Substitutions in a minibinder against a Dokdonia carboxypeptidase family protein

The starting design was a helical minibinder of 89 residues, modelled against a carboxypeptidase family protein from an unclassified Dokdonia. All structures here, and the effects of all substitutions, were computed rather than measured.

Target sequence: MKYLLYTIFFSLFISCSSDDGGEVADDVVCTTSVEPSFRITVRDAVDNSLLEGVTVTALENSFSAILALESPGVYIGPNERTGTYILSIEKVGYQTVTITEPQIVTLTENRCHVATIESTYQLEVN

Starting binder sequence: NNVNNFSGLAKLFKSPRERRRFQRYLNELLRALAREADDLEYELQQLETMLKEMGEDEEIEELIEEVKEDLEIVQRMIEIVQEMMQALA

The predicted pose of the binder on its target:
């Protein structure tokens, strides 16, 4: 465990002397956060209440992630993953919503993190 | 008990350019580790689904434990990289 971490750390020091001419122009210091690719809010279409017990799935080719609950009705993930996704939003007793329009997750302009896509969707009762 | 103490890390770099290059590398590493953790989580979900379909299966249970151990390692690496980034900020 710790020696794997030491191996990675030691390799970093060995590789640090590489000259890269583009580095002088990049003076941004990134925050240490891990940002989600999506932050999705799900509501009832009639009374606009926040819905719990929702399965929100982000799909890209063979990759699939079920978003984690951040707060009531708000689902986040995957972590720091760029890509082009299809979203599926499911809840027992409600009509499933599939967002087939490609959801494109890119890096922020300073390239420190993914630019989180924040969206709200409404589900209709069956 | 904080087992990760990088308070002296900045002293290893005498050049602001060398320090910023390392900070950028750490950020790229952090994002790669976060993606690896997601990949391991996905693999774990697939194995757990297979186990439910098959009932008890010792080989699948062993694979699940191996993936969990790998995930713990990656999560620890994420913590270490985050602490290094904070120490250099």
């Amino acid at each position: 465990m710790k020696y794997l971490l030491y191996t990675i750390f030691f390799s970093l020091f060995i590789s640090c002397s590489s000259d890269d001419g583009g580095e002088v122009a990049d003076d941004v210091v990134c925050t240490t956060s891990v940002e989600p690719s999506f932050r999705i809010t799900v509501r009832d279409a009639v009374d606009n209440s926040l819905l719990e017990g929702v399965t929100v799935t982000a799909l890209e080719n063979s990759f699939s992630a079920i978003l984690a609950l951040e707060s009531p009705g708000v689902y986040i993930g995957p972590n720091e993953r760029t890509g082009t996704y299809i979203l599926s939003i499911e809840k027992v007793g409600y009509q499933t919503v599939t967002i087939t329009e490609p959801q494109i997750v890119t890096l922020t302009e300073n390239r420190c993190h993914v630019a989180t896509i924040e969206s709200t969707y409404q589900l209709e009762v069956n | 008990n904080n087992v990760n103490n990088f308070s002296g890390l900045a002293k290893l770099f005498k050049s602001p350019r060398e320090r910023r290059r390392f900070q950028r590398y750490l950020n790229e590493l952090l994002r790669a580790l976060a993606r690896e953790a997601d990949d391991l989580e996905y693999e774990l979900q697939q194995l757990e689904t297979m186990l439910k379909e098959m009932g008890e299966d010792e080989e699948i249970e062993e694979l699940i434990e191996e993936v969990k151990e790998d995930l713990e390692i990656v999560q620890r690496m994420i913590e270490i990289v985050q602490e290094m980034m904070q120490a250099l900020a």

The binder's second helix supplied most of the interface. Its R20 and R24 met the acidic target residues D27 and D26, N27 lay against target C30 and C112, and L30 rested on target T32 and V34. Farther along, binder R31, R35, D38 and D39 faced the target loop from N79 to R81, and Y42 reached target S62 and S64. On the third helix, Q82, M85 and Q86 gathered around target T32. Nonpolar and aromatic side chains from all three helices touched the target's N-terminal stretch. Each trial changed the binder, starting from the best design so far.

Trial 1. L30M yielded a binder predicted to grip the target less firmly than the starting design. L30 had packed against target T32 and V34, and with methionine the binder could not be placed reliably. The compact, branched leucine may have fitted this loop surface better than a longer, more flexible chain. Leucine was retained.

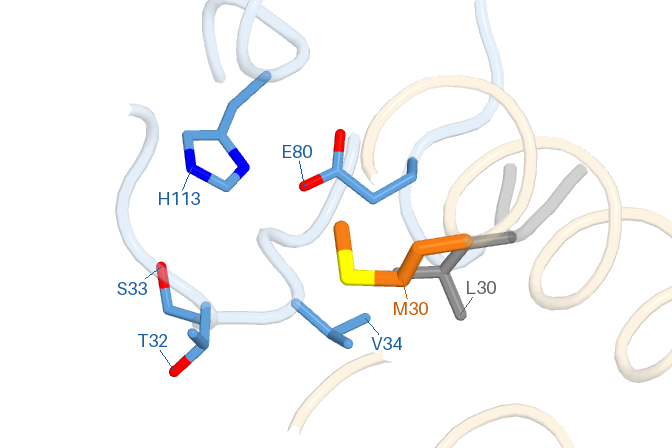
L30M beside target T32, S33, V34, E80 and H113, with the old side chain in gray, the new one in orange and target residues in blue. Throughout, dashed lines are the polar contacts of just the one model drawn; only those that persist from model to model count as bonds in the text.

Trial 2. For R17Q, the predicted verdict was neutral. Neither arginine nor glutamine made a steady target contact from this second-helix position, which may be why removing the charge mattered little. Elsewhere, binder M77 lost its contact with target I8. The substitution was not kept.

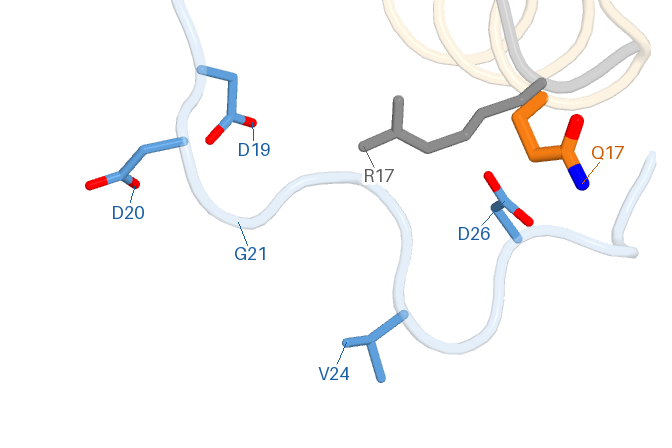
R17Q with target D19, D20, G21, V24 and D26.

Trial 3. N27M was modelled, and it appeared to impair binding severely. Binder N27 had packed against target C30 and C112 and formed a hydrogen bond to the backbone of C112. The variant had no dependable binding arrangement. Methionine lacks asparagine's amide, so losing that bond was a plausible cause. Asparagine stayed.

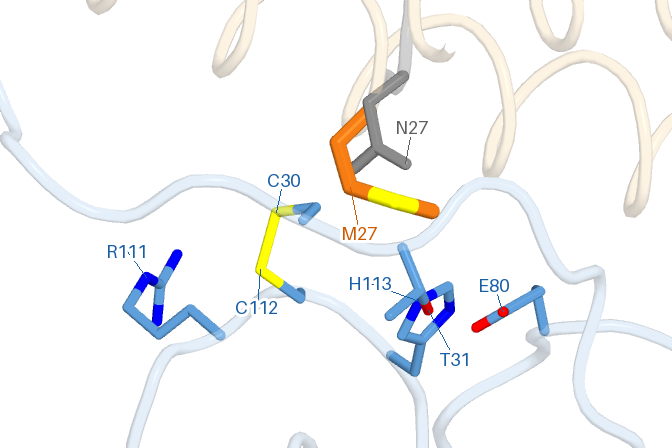
N27M among target C30, T31, E80, R111, C112 and H113.

Trial 4. The L9V variant showed essentially unchanged predicted binding. Neither side chain at this first-helix position touched the target consistently. The binder nevertheless shifted: its Y25 gained a contact with target F13, and its M77 moved from target I8 to Y6. The rearrangement brought no evident advantage, and L9 remained.

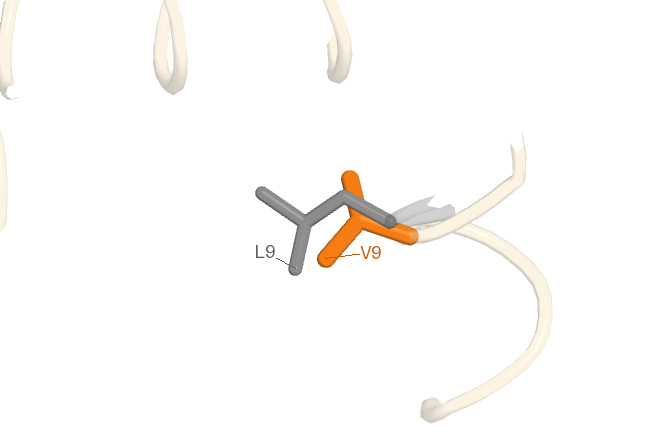
L9V with the old binder laid onto the new pose, where no target residue is near enough to be drawn.

Trial 5. The Q23V variant's computed affinity seemed lower than that of the best design so far. Binder Q23, on the second helix, had only grazed target V29, yet with valine the binder's placement became uncertain. So faint a contact did not explain the loss by itself. Valine branches close to the backbone, suits helices poorly and has no polar side-chain group, any of which might have contributed. It was discarded.

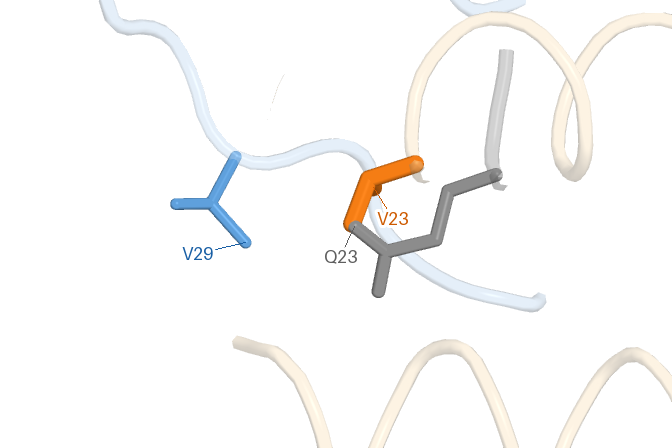
Q23V next to target V29.

Trial 6. Y42F yielded a binder predicted to grip the target more firmly. Tyrosine had formed a hydrogen bond to the backbone of target S62 and packed against S64. Phenylalanine, the same ring without the hydroxyl, gave up that bond and lay against target S62, F63 and S64, where a loop entered a strand. Broader packing apparently outweighed the polar contact. This variant became the best design so far.

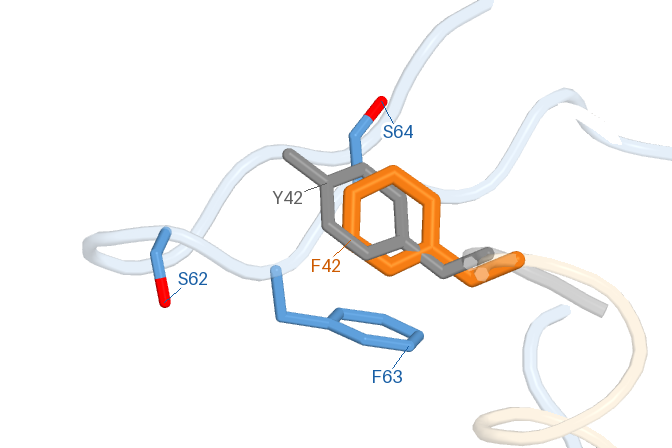
Y42F with target S62, F63 and S64.

Trial 7. N27M was assessed again, now in the design carrying F42, and the predicted verdict was a large loss. In place of asparagine's contacts with target C30 and C112, there was once more no reliable docking. The new packing at binder position 42 evidently could not compensate, and N27 was kept.

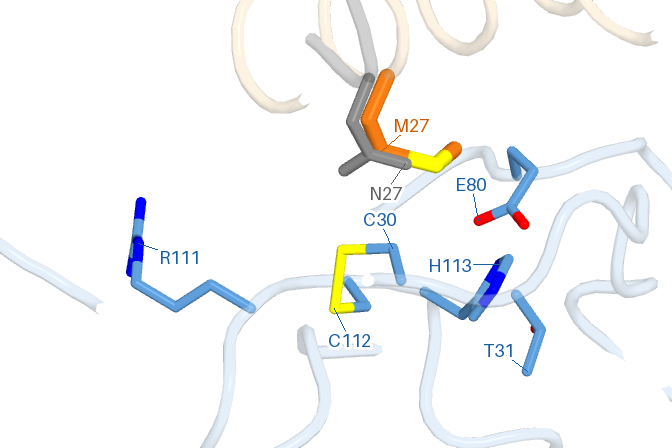
N27M shown with target C30, T31, E80, R111, C112 and H113.

Trial 8. The substitution modelled here was N27L, and it appeared to weaken binding greatly. The binder again lacked a well-defined position on the target. Leucine is closer to asparagine in shape than methionine is, but its side chain cannot hydrogen-bond to the backbone of target C112 either. Together, the two replacements suggested that this site needed the polar amide. Leucine was rejected.

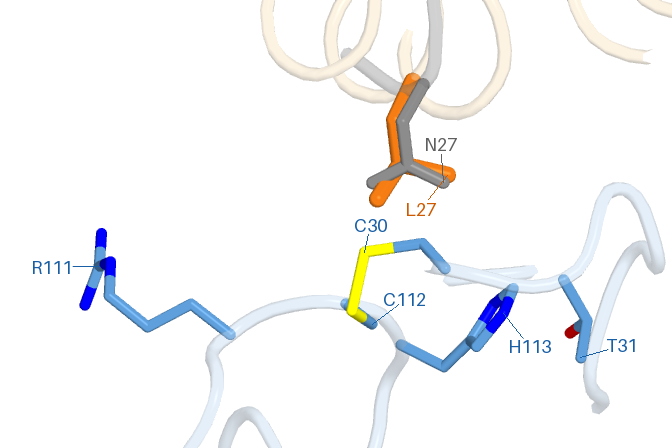
N27L beside target C30, T31, R111, C112 and H113.

Trial 9. The R21E/I80V variant showed poorer predicted binding. Binder R21 had brushed target S18, D19, D20 and G21, whereas E21 made no lasting contact. Position 80, on the third helix, had no steady target contact before or after. Placing a negative charge near two aspartates could have caused repulsion, but the substitutions were not tested separately, so neither could be blamed alone. Both were dropped.

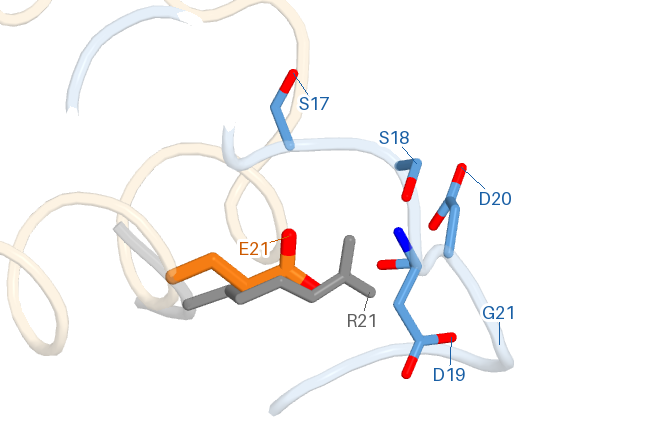
R21E with target S17, S18, D19, D20 and G21.

Trial 10. With M85I, predicted affinity seemed far lower than for the best design so far. M85 had packed against target T32 from the third helix, and the variant could not be positioned with confidence. Isoleucine is also hydrophobic, but its shorter, branched shape may have fitted poorly where methionine could extend and bend. M85 stayed.

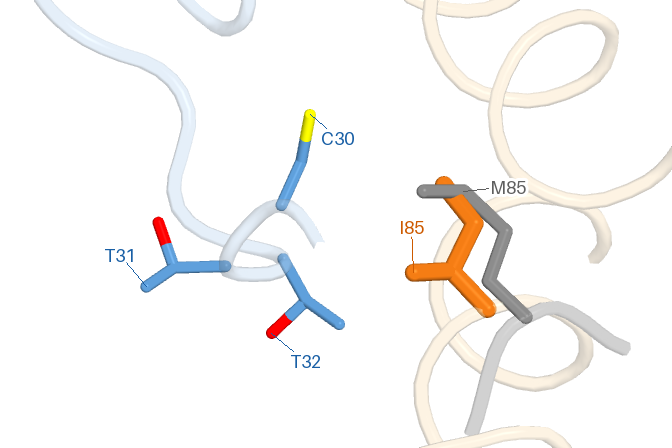
M85I beside target C30, T31 and T32.

Trial 11. Q23H produced a binder expected to hold the target more firmly. Where glutamine had scarcely reached target V29, histidine packed against it and formed a hydrogen bond to the backbone of target C30. Binder V81 also gained a contact with target F9. A flat, polar ring seemed to suit this loop in a way that valine had not. H23 was carried forward with F42.

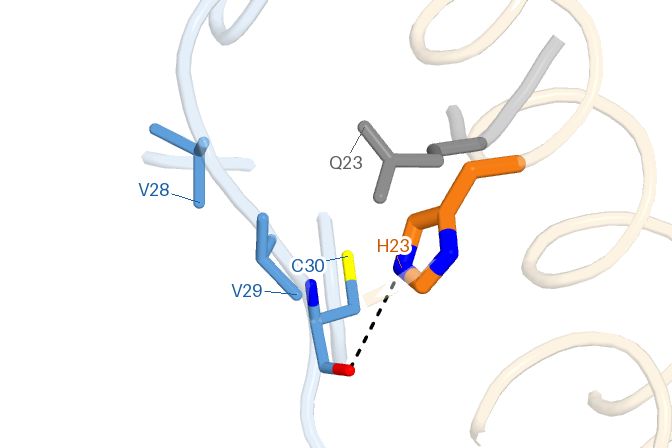
Q23H with target V28, V29 and C30.

Trial 12. For M77L, the computed verdict was neutral. M77, on the third helix, had touched target L5 and F9, while leucine touched only F9. Binder L29 and V81 lost contact with target F9, and binder M84 with target F13. Meanwhile, binder R20 and R24 gained packing against target D26 and V24, respectively. These changes may have cancelled out, or each may have counted for little. M77 was retained.

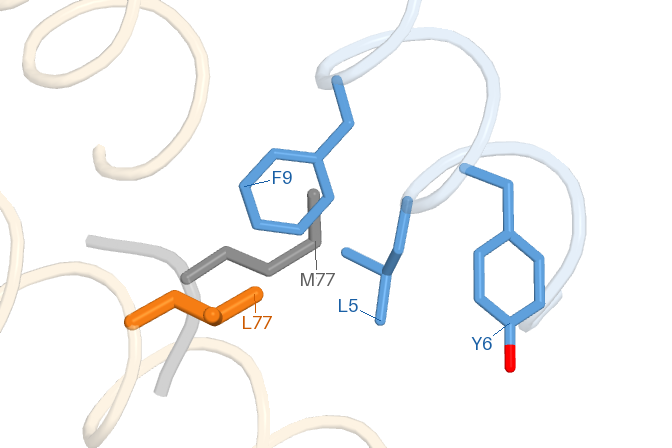
M77L near target L5, Y6 and F9.

Trial 13. When Q82Y was modelled, it appeared to impair binding severely. Binder Q82 had both packed against target T32 and hydrogen-bonded to its backbone, and tyrosine left no trustworthy arrangement of the complex. The bulky, rigid ring probably could not reproduce the geometry of glutamine's amide against this loop. Q82 remained.

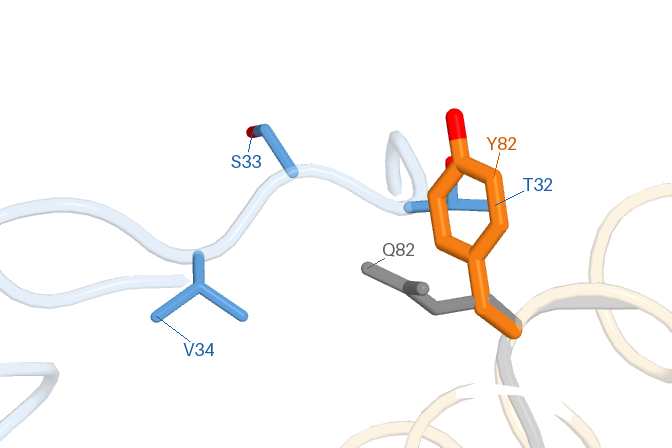
Q82Y, with the variant laid onto the earlier design's pose, beside target T32, S33 and V34.

Trial 14. The D38N/Q86E variant showed better predicted binding. Binder N38 kept aspartate's hydrogen bond to the backbone of target N79 and added packing against target F63 and P78, while E86 rested on target T32 as glutamine had. Binder R20, H23 and Q45 gained packing against target D26, C30 and I66, respectively. Lost were the hydrogen bonds from binder H23 and R35 to the target backbone at C30 and E80, and the salt bridge from binder D39 to target R81. A neutral amide may have settled against phenylalanine and proline more readily than a charged group, but neither substitution was tried alone. Both were carried forward.

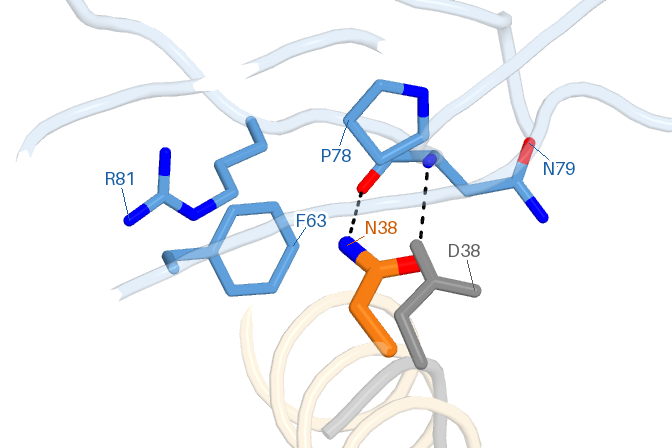
D38N among target F63, P78, N79 and R81.

Trial 15. The N2H/Y25K variant's predicted affinity seemed about the same as that of the best design so far. Binder position 2, in a loop, made no steady target contact in either form. Y25 had packed against target F13 and C16 and hydrogen-bonded to the F13 backbone, whereas lysine kept only the C16 contact. The interactions with F13 therefore looked dispensable, at least in this pairing. Neither substitution was kept.

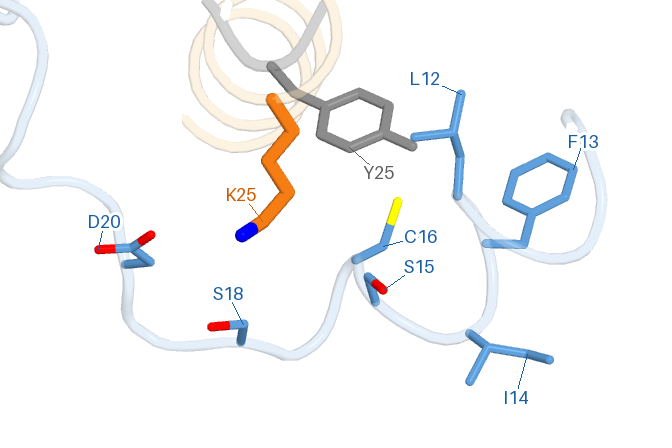
Y25K with target L12, F13, I14, S15, C16, S18 and D20.

Trial 16. M85I, now made in the design carrying H23, N38, F42 and E86, yielded a binder predicted to grip far less firmly. Isoleucine still touched target T32. However, binder N27 lost both its packing and its hydrogen bond with target C112, and binder F22 lost contact with target C16. Binder R31 gained a hydrogen bond to the C112 backbone, evidently without making up the difference. The altered shape at position 85 may have acted indirectly, by unsettling N27. Methionine was retained.

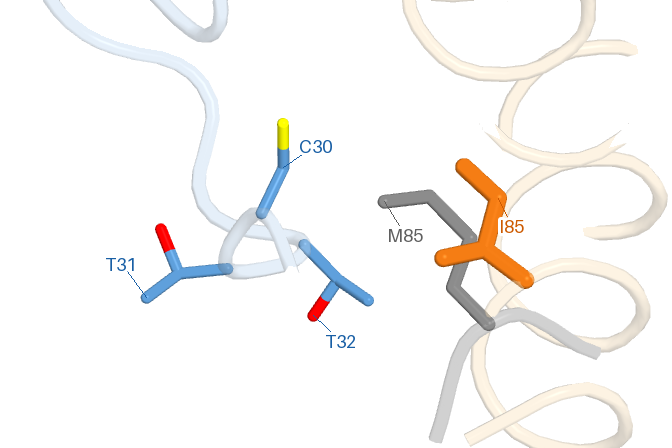
M85I shown with target C30, T31 and T32.

Trial 17. For L29F, the predicted verdict was neutral. Binder L29, on the second helix, had packed against F9 and F13 of the target's helix, and phenylalanine reached target F10 as well. The extra aromatic contact brought no clear benefit, for reasons the contacts did not reveal. L29 stayed.

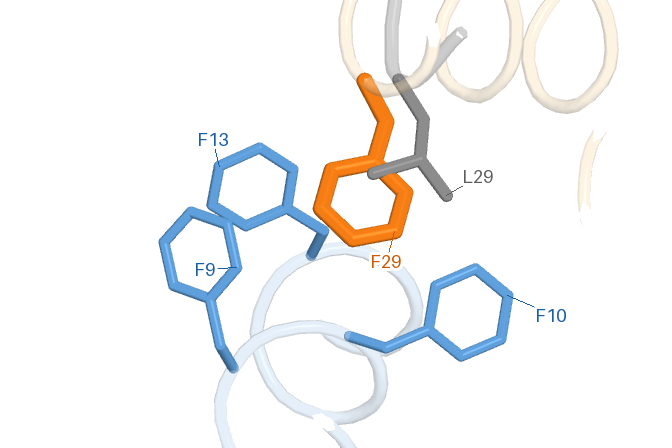
L29F beside target F9, F10 and F13.

The best design overall came from trial 14 and carried Q23H/D38N/Y42F/Q86E. It was predicted to bind far better than the starting design, and its interface was modelled with confidence.

Final binder sequence: NNVNNFSGLAKLFKSPRERRRFHRYLNELLRALAREANDLEFELQQLETMLKEMGEDEEIEELIEEVKEDLEIVQRMIEIVQEMMEALA

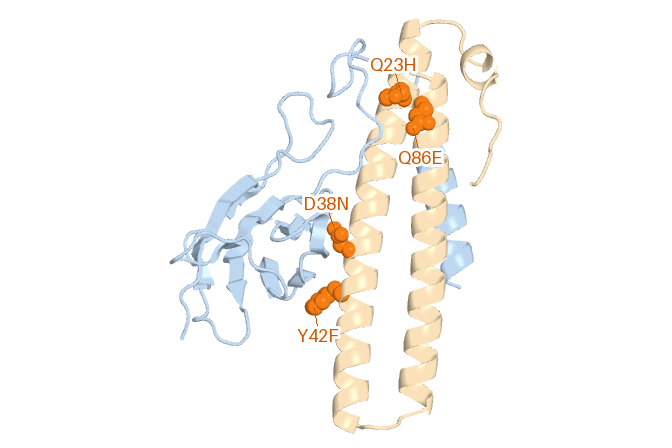
The whole final complex, with the target in pale blue, the binder in pale orange and the side chains that differ from the start as orange spheres.

The predictions favored a binder that fitted closely against the target loops around C30, T32, V34 and C112. The binder positions that appeared to carry this interface were N27 and Q82, whose amides bonded to the target backbone, and L30 and M85, whose nonpolar side chains packed against target T32. Shape seemed to matter as well as chemistry, with leucine preferred at 30 and methionine at 85.

Around that core, the predictions favored a polar ring at binder position 23 and phenylalanine over tyrosine at 42. They also favored N38 with E86, supported only as a pair. All three gains came with broader packing, two of them despite lost hydrogen bonds. In the final model, binder R17, R21 and R24 formed salt bridges with the target's acidic loop at D20 or D26. This suggested keeping that face positive, although R17 had been replaceable in the starting design.

The predictions argued against nonpolar replacements at binder position 27, tyrosine at 82 and isoleucine at 85, and less strongly against methionine at 30, valine at 23 and the R21E/I80V pair. Substitutions at 25, 29 and 77, facing the target's N-terminal helix, altered contacts but left predicted binding about the same.